Q: How can a nanobody grip a helical surface where greasy side chains lie among charged lysines and glutamates? That is the problem posed by this site on a DUF1330 domain-containing protein from Candidatus Pelagibacter sp.

The target sequence is: MTKGYMVADLHVRDKEGLEKFRKMAKPILEEYGGKALVRTPNAEAREGKKTGVVVVIEFESMDQARKCYELEAYQVAKAVRDKACDTDLFLAEGV

The starting nanobody is: QVQLQESGGGLVQPGGSLRLSCAASGTGFRGNYMGWYRQAPGKERELVASIIGEDFAIYAESVEGRFTISRDNVKNTLYLQMNSLKPEDTAMYYCRDLMTQSWGQGTQVTVSS

Modelled complex:
């Protein structure tokens, strides 16, 4: 069974707001088996534009990743993140 | 499964106050992700107040400063204190567990002179 991934690039305007989001979202992510593999403000830019905070969260399946993202509790927490960050976020199936 | 029962609705004059209660029971209730929604006739349900995570309270702009969400973890009860009520606050009010997505049955609030 292929894993599912939540991949994000966060351009932070409000560090306190991002920390608030992280506290809100941690139990939600854990409920769906999400494991942070990458979370760094210091990604090495090799090609393309400079990144913000790079996040990769692994789920046991794409279905689990989708259910987590679509959960109302996550969407309420996301609204807090969106006030604090400009976010590019993707769900992607692993190989 | 979580079961939710709202109470405390009623008829009140503009400028008045009400306190809504939501009693929670059942397996899996944690109380850290709870919200109050409302639905006026002909409109979609909208989130008006929520507790997210430990003690983060989030309010819709239309009710901020007037409504206060709180909880009593000993009684497993969620509250919505509604002050300075307006006719526009007239709606069926629903409690929701945001992790299980369970709904209560609703309690009617009517603000009218």

A: It has to cover the nonpolar patch while accommodating the charges around it. The structures and effects discussed here are a model's predictions, unverified by measurement. Numbering runs sequentially along each chain, not by an antibody scheme.

The patch includes the target's M24, P27, I28, L71, A73, V76 and V80, and all three binder CDRs reach it. At its edges, binder R30 forms a salt bridge with target E31, while binder R96 and Y37 engage target E72. Each variant is compared with the parent sequence, meaning the best design so far.

Q: Is the binder edit L98Y, in CDR3, an improvement or a regression?

A: A large predicted regression. Binder L98 rests against target E72 and A73 and shares a backbone hydrogen bond with A73. With tyrosine, the nanobody has no reliable placement. A plausible inference is that a ring fits poorly where the two backbones come so close.

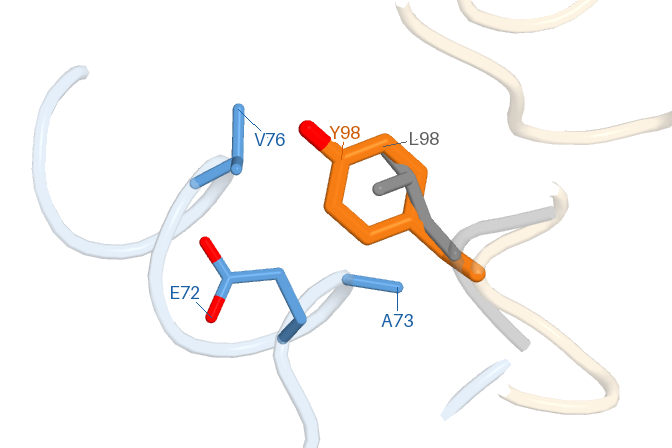
L98Y laid onto the earlier design's pose near target E72, A73 and V76, with the old side chain gray, the new one orange and target residues blue. In every panel, a dashed line is a polar contact in that particular model; the text goes by what most predictions agree on, which may be fewer bonds.

Q: Should I expect F56V, in CDR2, to boost binding?

A: No, expect a decline. Binder F56 lies against target K20, K23 and M24, where its flat ring can cover methionine and the hydrocarbon stems of the lysines. Valine offers much less surface, which may be why the variant has no clear binding pose.

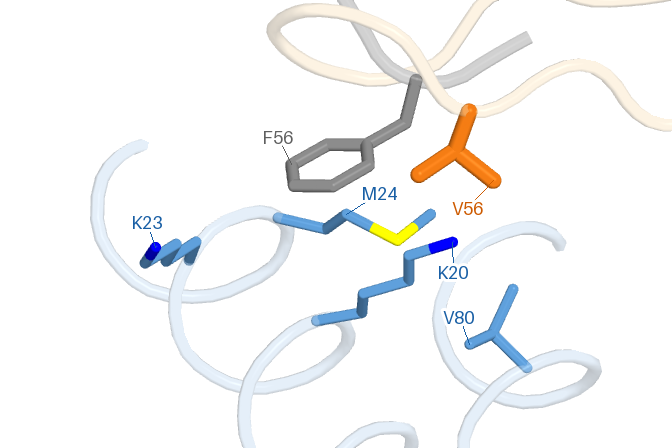
F56V with target K20, K23, M24 and V80.

Q: Does F56Y improve on the parent sequence?

A: No, predicted binding declines. Tyrosine still touches target K20, K23 and M24, so the contacts don't explain the loss. Its hydroxyl may give up water without finding a partner.

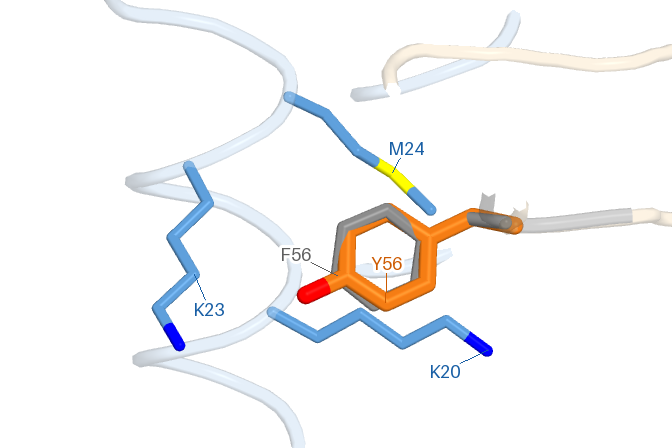
F56Y with target K20, K23 and M24.

Q: Is L98F deleterious?

A: Yes, it is predicted to be strongly deleterious. Leucine's fit against target E72 and A73 again gives way to an uncertain pose. Phenylalanine lacks tyrosine's hydroxyl, so the ring itself is the likelier trouble.

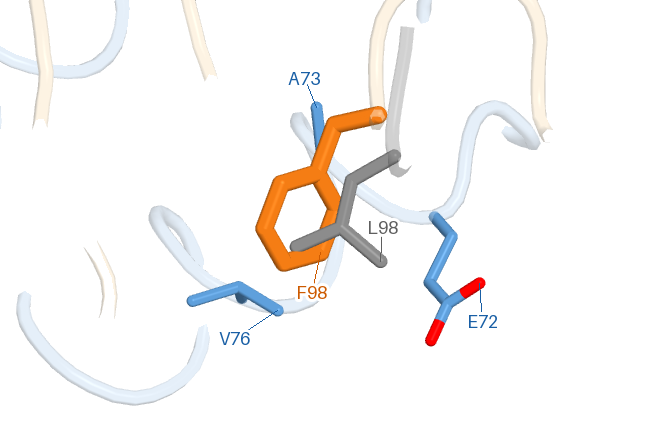
L98F with target E72, A73 and V76.

Q: Should M99Y, in CDR3, be avoided?

A: Yes, predicted binding drops sharply. Binder M99 nestles against target I28, E31 and L71, whereas the tyrosine variant cannot be docked with confidence. Methionine can bend to follow an uneven surface, and a rigid ring probably cannot.

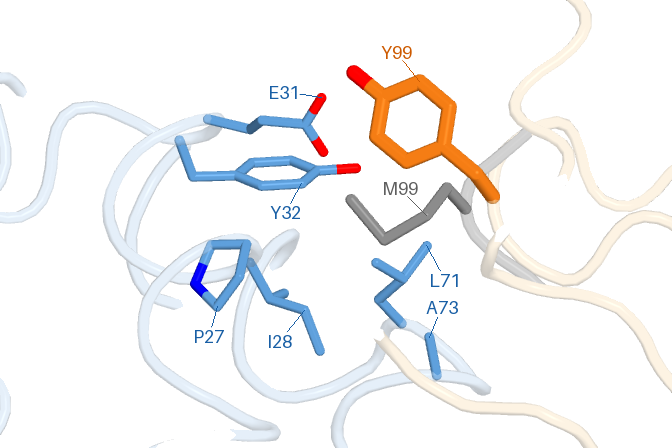
M99Y with target P27, I28, E31, Y32, L71 and A73.

Q: True or false: F56Y/M99F would favor binding.

A: False; the pair is predicted to disfavor it. With no dependable pose, it is unclear what becomes of the contacts from position 56 to target K20, K23 and M24, or from 99 to I28, E31 and L71. F56Y is already unfavorable alone, so the share of M99F is unknown.

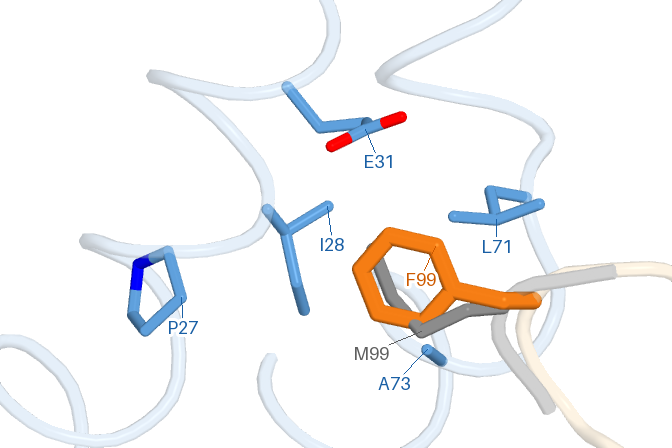
M99F, from the F56Y/M99F variant, with target P27, I28, E31, L71 and A73.

Q: Is I52L, in CDR2, an improvement or a regression?

A: A predicted improvement. Isoleucine touches target M24 and V76; leucine keeps both and also reaches A77. Moving the branch away from the backbone seems to let the same atoms settle further into this nonpolar spot. I52L joins the parent sequence.

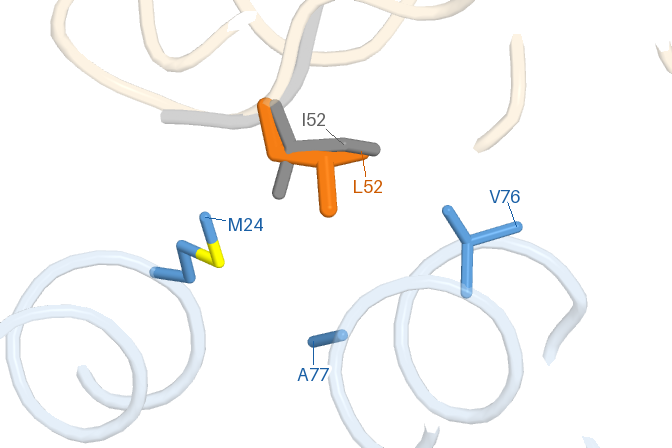
I52L with target M24, V76 and A77.

Q: Should I expect a boost from I58V, also in CDR2?

A: No, expect little change. Binder I58 touches target M24 and V80, and the shorter valine keeps only V80. The lost contact may matter little because binder L52 and F56 also cover M24 in the parent sequence, which keeps I58.

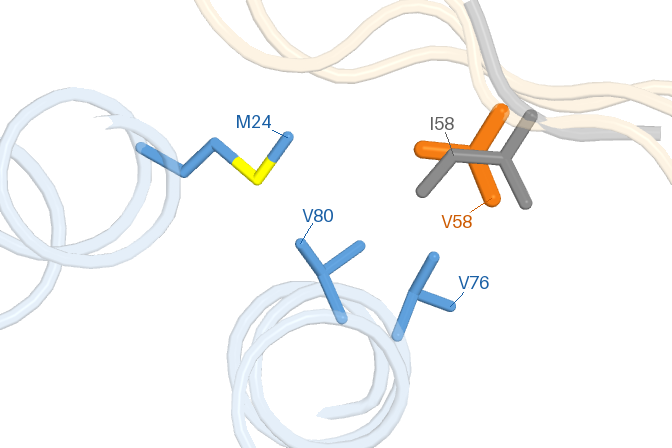
I58V with target M24, V76 and V80.

Q: Does Y33V/L52M, spanning CDR1 and CDR2, bind better than the parent sequence?

A: No, modelled binding is far worse. Binder Y33 hydrogen-bonds to the backbone of target M24 and lies against M24, P27, I28 and A73. Valine cannot make that bond and retains only A73. Methionine at 52 keeps target M24 but loses V76 and A77. Removing the tyrosine looks costly, but this variant cannot separate the two edits.

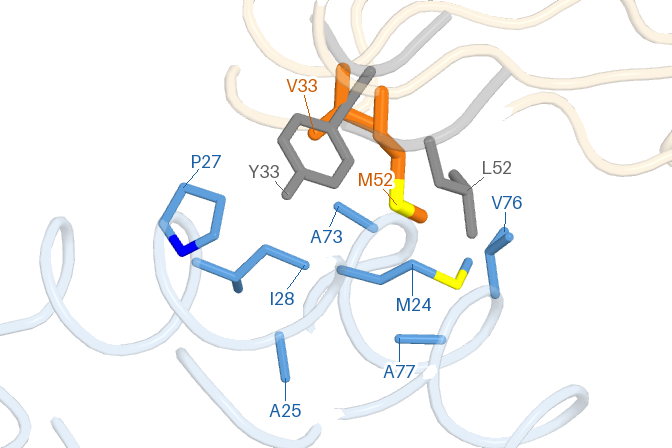
Y33V/L52M with target M24, A25, P27, I28, A73, V76 and A77.

Q: Is F56I deleterious?

A: Yes, severely so in the predictions. Isoleucine still meets target K20, K23 and M24, but binder Y33 loses touch with target P27, suggesting a shift at the interface. Together with valine and tyrosine, this implies that the spot prefers a flat, wholly nonpolar ring.

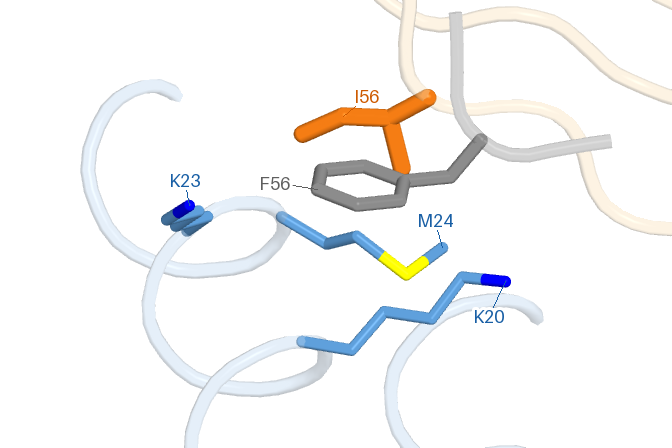
F56I with target K20, K23 and M24.

Q: Should Y33P be avoided?

A: Yes, predicted binding falls steeply, and no convincing pose remains. Proline has neither the hydroxyl to bond with the backbone of target M24 nor the reach to span P27, I28 and A73. It may also distort the binder's backbone.

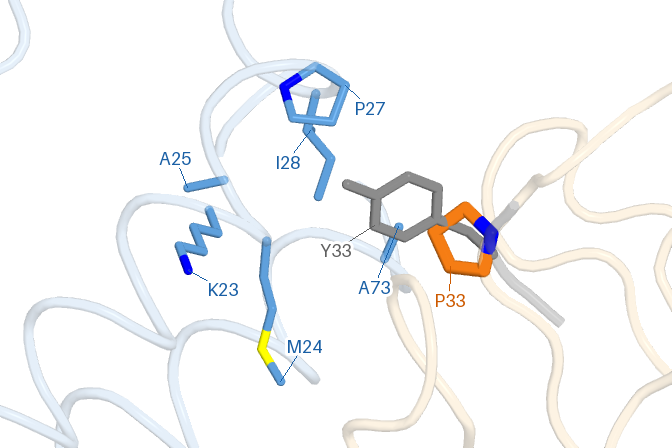
Y33P with target K23, M24, A25, P27, I28 and A73.

Q: True or false: A57T/Q101E, in CDR2 and CDR3, would favor binding.

A: True, according to the predictions, though the contacts don't show why. Binder position 57 has no lasting contact with the target as either alanine or threonine. E101, like the glutamine before it, lies against target L71 and E72 and hydrogen-bonds to the E72 backbone. Neither edit can be credited alone, and both enter the parent sequence.

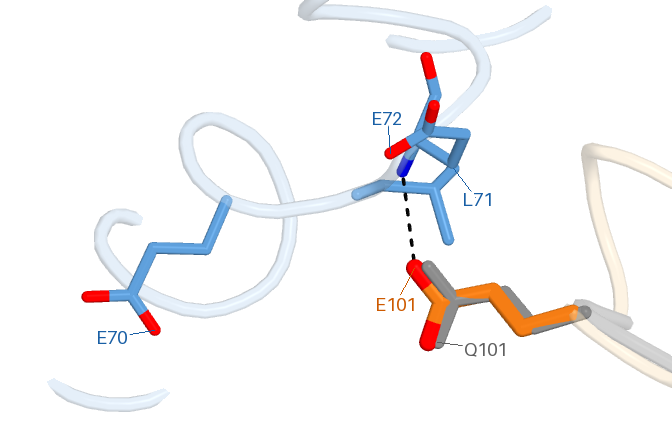
Q101E, from the A57T/Q101E variant, with target E70, L71 and E72.

Q: Is Y33W an improvement or a regression?

A: A large regression in the model. Tryptophan keeps target M24, I28 and A73 and adds V76, but gives up P27 and the hydrogen bond to the M24 backbone. Its neighbors shift too: binder L52 loses target V76 and A77, and binder I58 trades V80 for M24. Since smaller and larger replacements both fare badly, tyrosine's particular shape and hydroxyl seem to be what suit this spot.

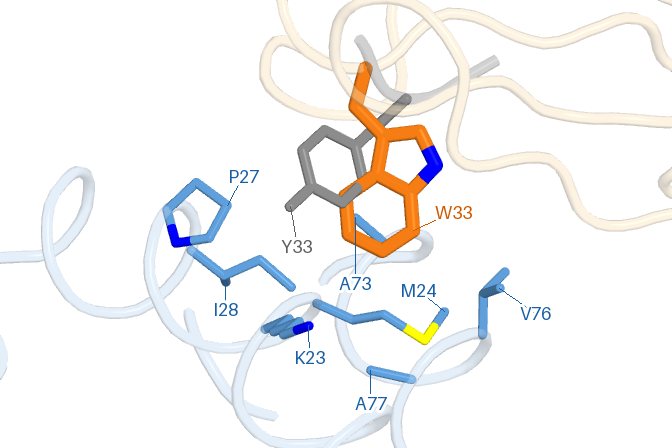
Y33W with target K23, M24, P27, I28, A73, V76 and A77.

Q: Should I expect I58V to boost binding in the present parent sequence?

A: No, expect about the same binding. Here isoleucine and valine each touch only target V80, so the extra carbon apparently contributes little. I58 stays.

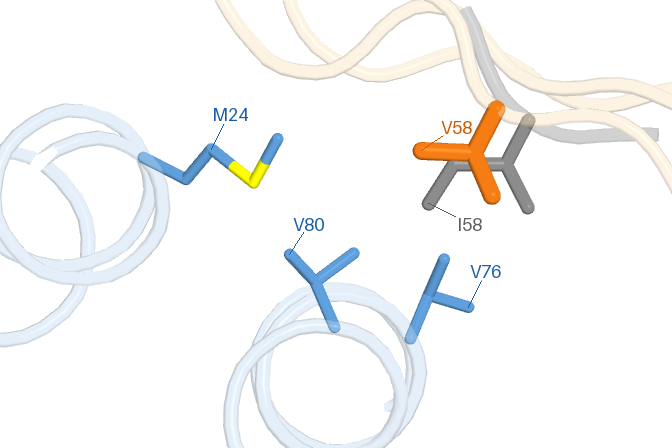
I58V with target M24, V76 and V80.

Q: Does L52M on its own improve binding?

A: Yes, predicted binding improves. Methionine keeps leucine's contacts with target M24, V76 and A77, and binder I58 regains M24. The flexible, unbranched chain may let this nonpolar cluster close more snugly. The result also points to Y33V as the main liability in the earlier pair, although the parent sequence has changed since. L52M is carried forward.

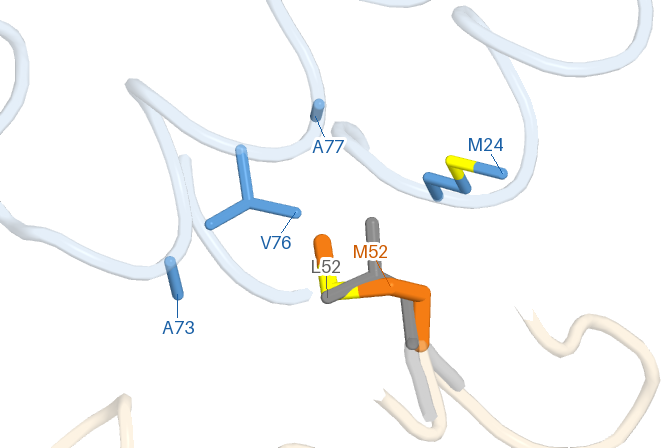
L52M with target M24, A73, V76 and A77.

Q: Is M52F deleterious?

A: Yes, it is predicted to weaken binding. Phenylalanine holds target M24 and V76 but swaps A77 for A73, while binder Y33 loses A73. The ring seems to intrude on the tyrosine's space. At position 52, the side chains that fare best reach A77 without displacing that neighbor.

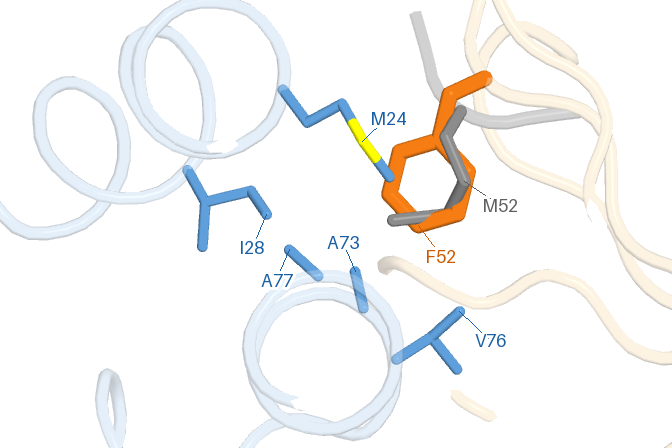
M52F with target M24, I28, A73, V76 and A77.

Q: Should L98W be avoided?

A: Yes, expect a large drop. Tryptophan touches target E72 and A73 and extends to V76, but the backbone hydrogen bond to A73 disappears. Binder L47 also loses target V76, binder I58 loses V80, and binder R96 no longer nestles against E72. The bulky ring probably pries the surfaces apart, consistent with the other aromatics at 98.

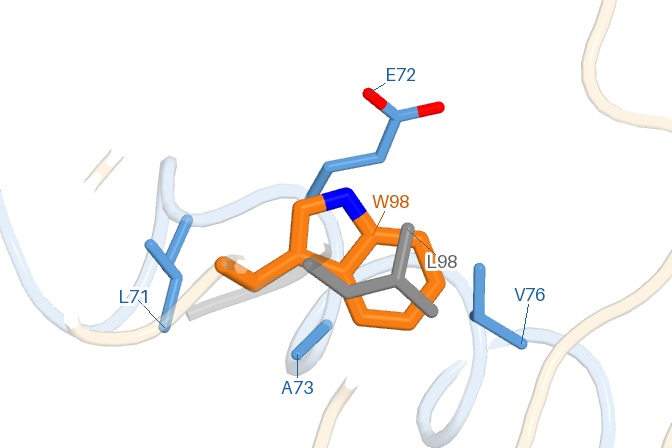
L98W with target L71, E72, A73 and V76.

Q: Which design is best overall?

A: The one carrying I52M/A57T/Q101E. It is predicted to bind far better than the starting nanobody, with a confidently modelled interface.

Its sequence is: QVQLQESGGGLVQPGGSLRLSCAASGTGFRGNYMGWYRQAPGKERELVASIMGEDFTIYAESVEGRFTISRDNVKNTLYLQMNSLKPEDTAMYYCRDLMTESWGQGTQVTVSS

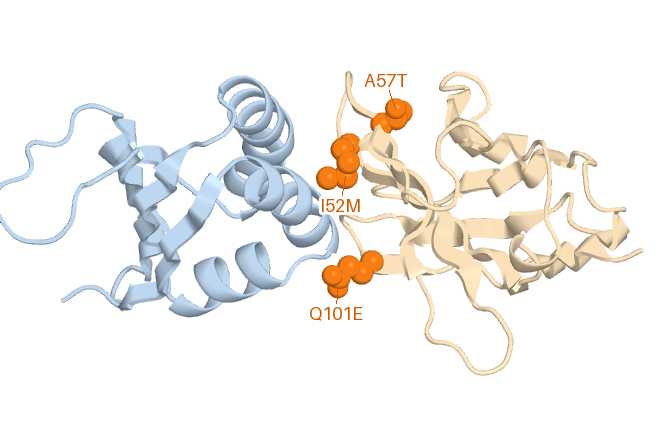
The whole final complex, with the target pale blue, the binder pale orange and the side chains that differ from the start as orange spheres.

Q: What does this target want from a binder?

A: The predictions favor closely fitted nonpolar side chains, with hydrogen bonds to the target's backbone. Binder position 33 wants tyrosine, which bonds to target M24 and covers P27, I28 and A73. Position 56 wants phenylalanine across target K20, K23 and M24. Position 52 does best with methionine, then leucine, reaching target M24, V76 and A77, while 58 accepts isoleucine or valine against V80. In CDR3, the predictions favor leucine at 98, its backbone bonded to target A73, and methionine at 99 against target I28, E31 and L71.

T57 and E101 are favored as a pair, for unclear reasons. The salt bridges from binder R30 to target E31 and from binder R96 to target E72 are present in the final design, as are the framework contacts of Y37 and L47, but no variant tests them.

The changes to avoid, on these predictions, are aromatic rings at 52 and 98, tyrosine at 99, a hydroxyl or a branched aliphatic side chain at 56, and replacing Y33 with something smaller or bulkier.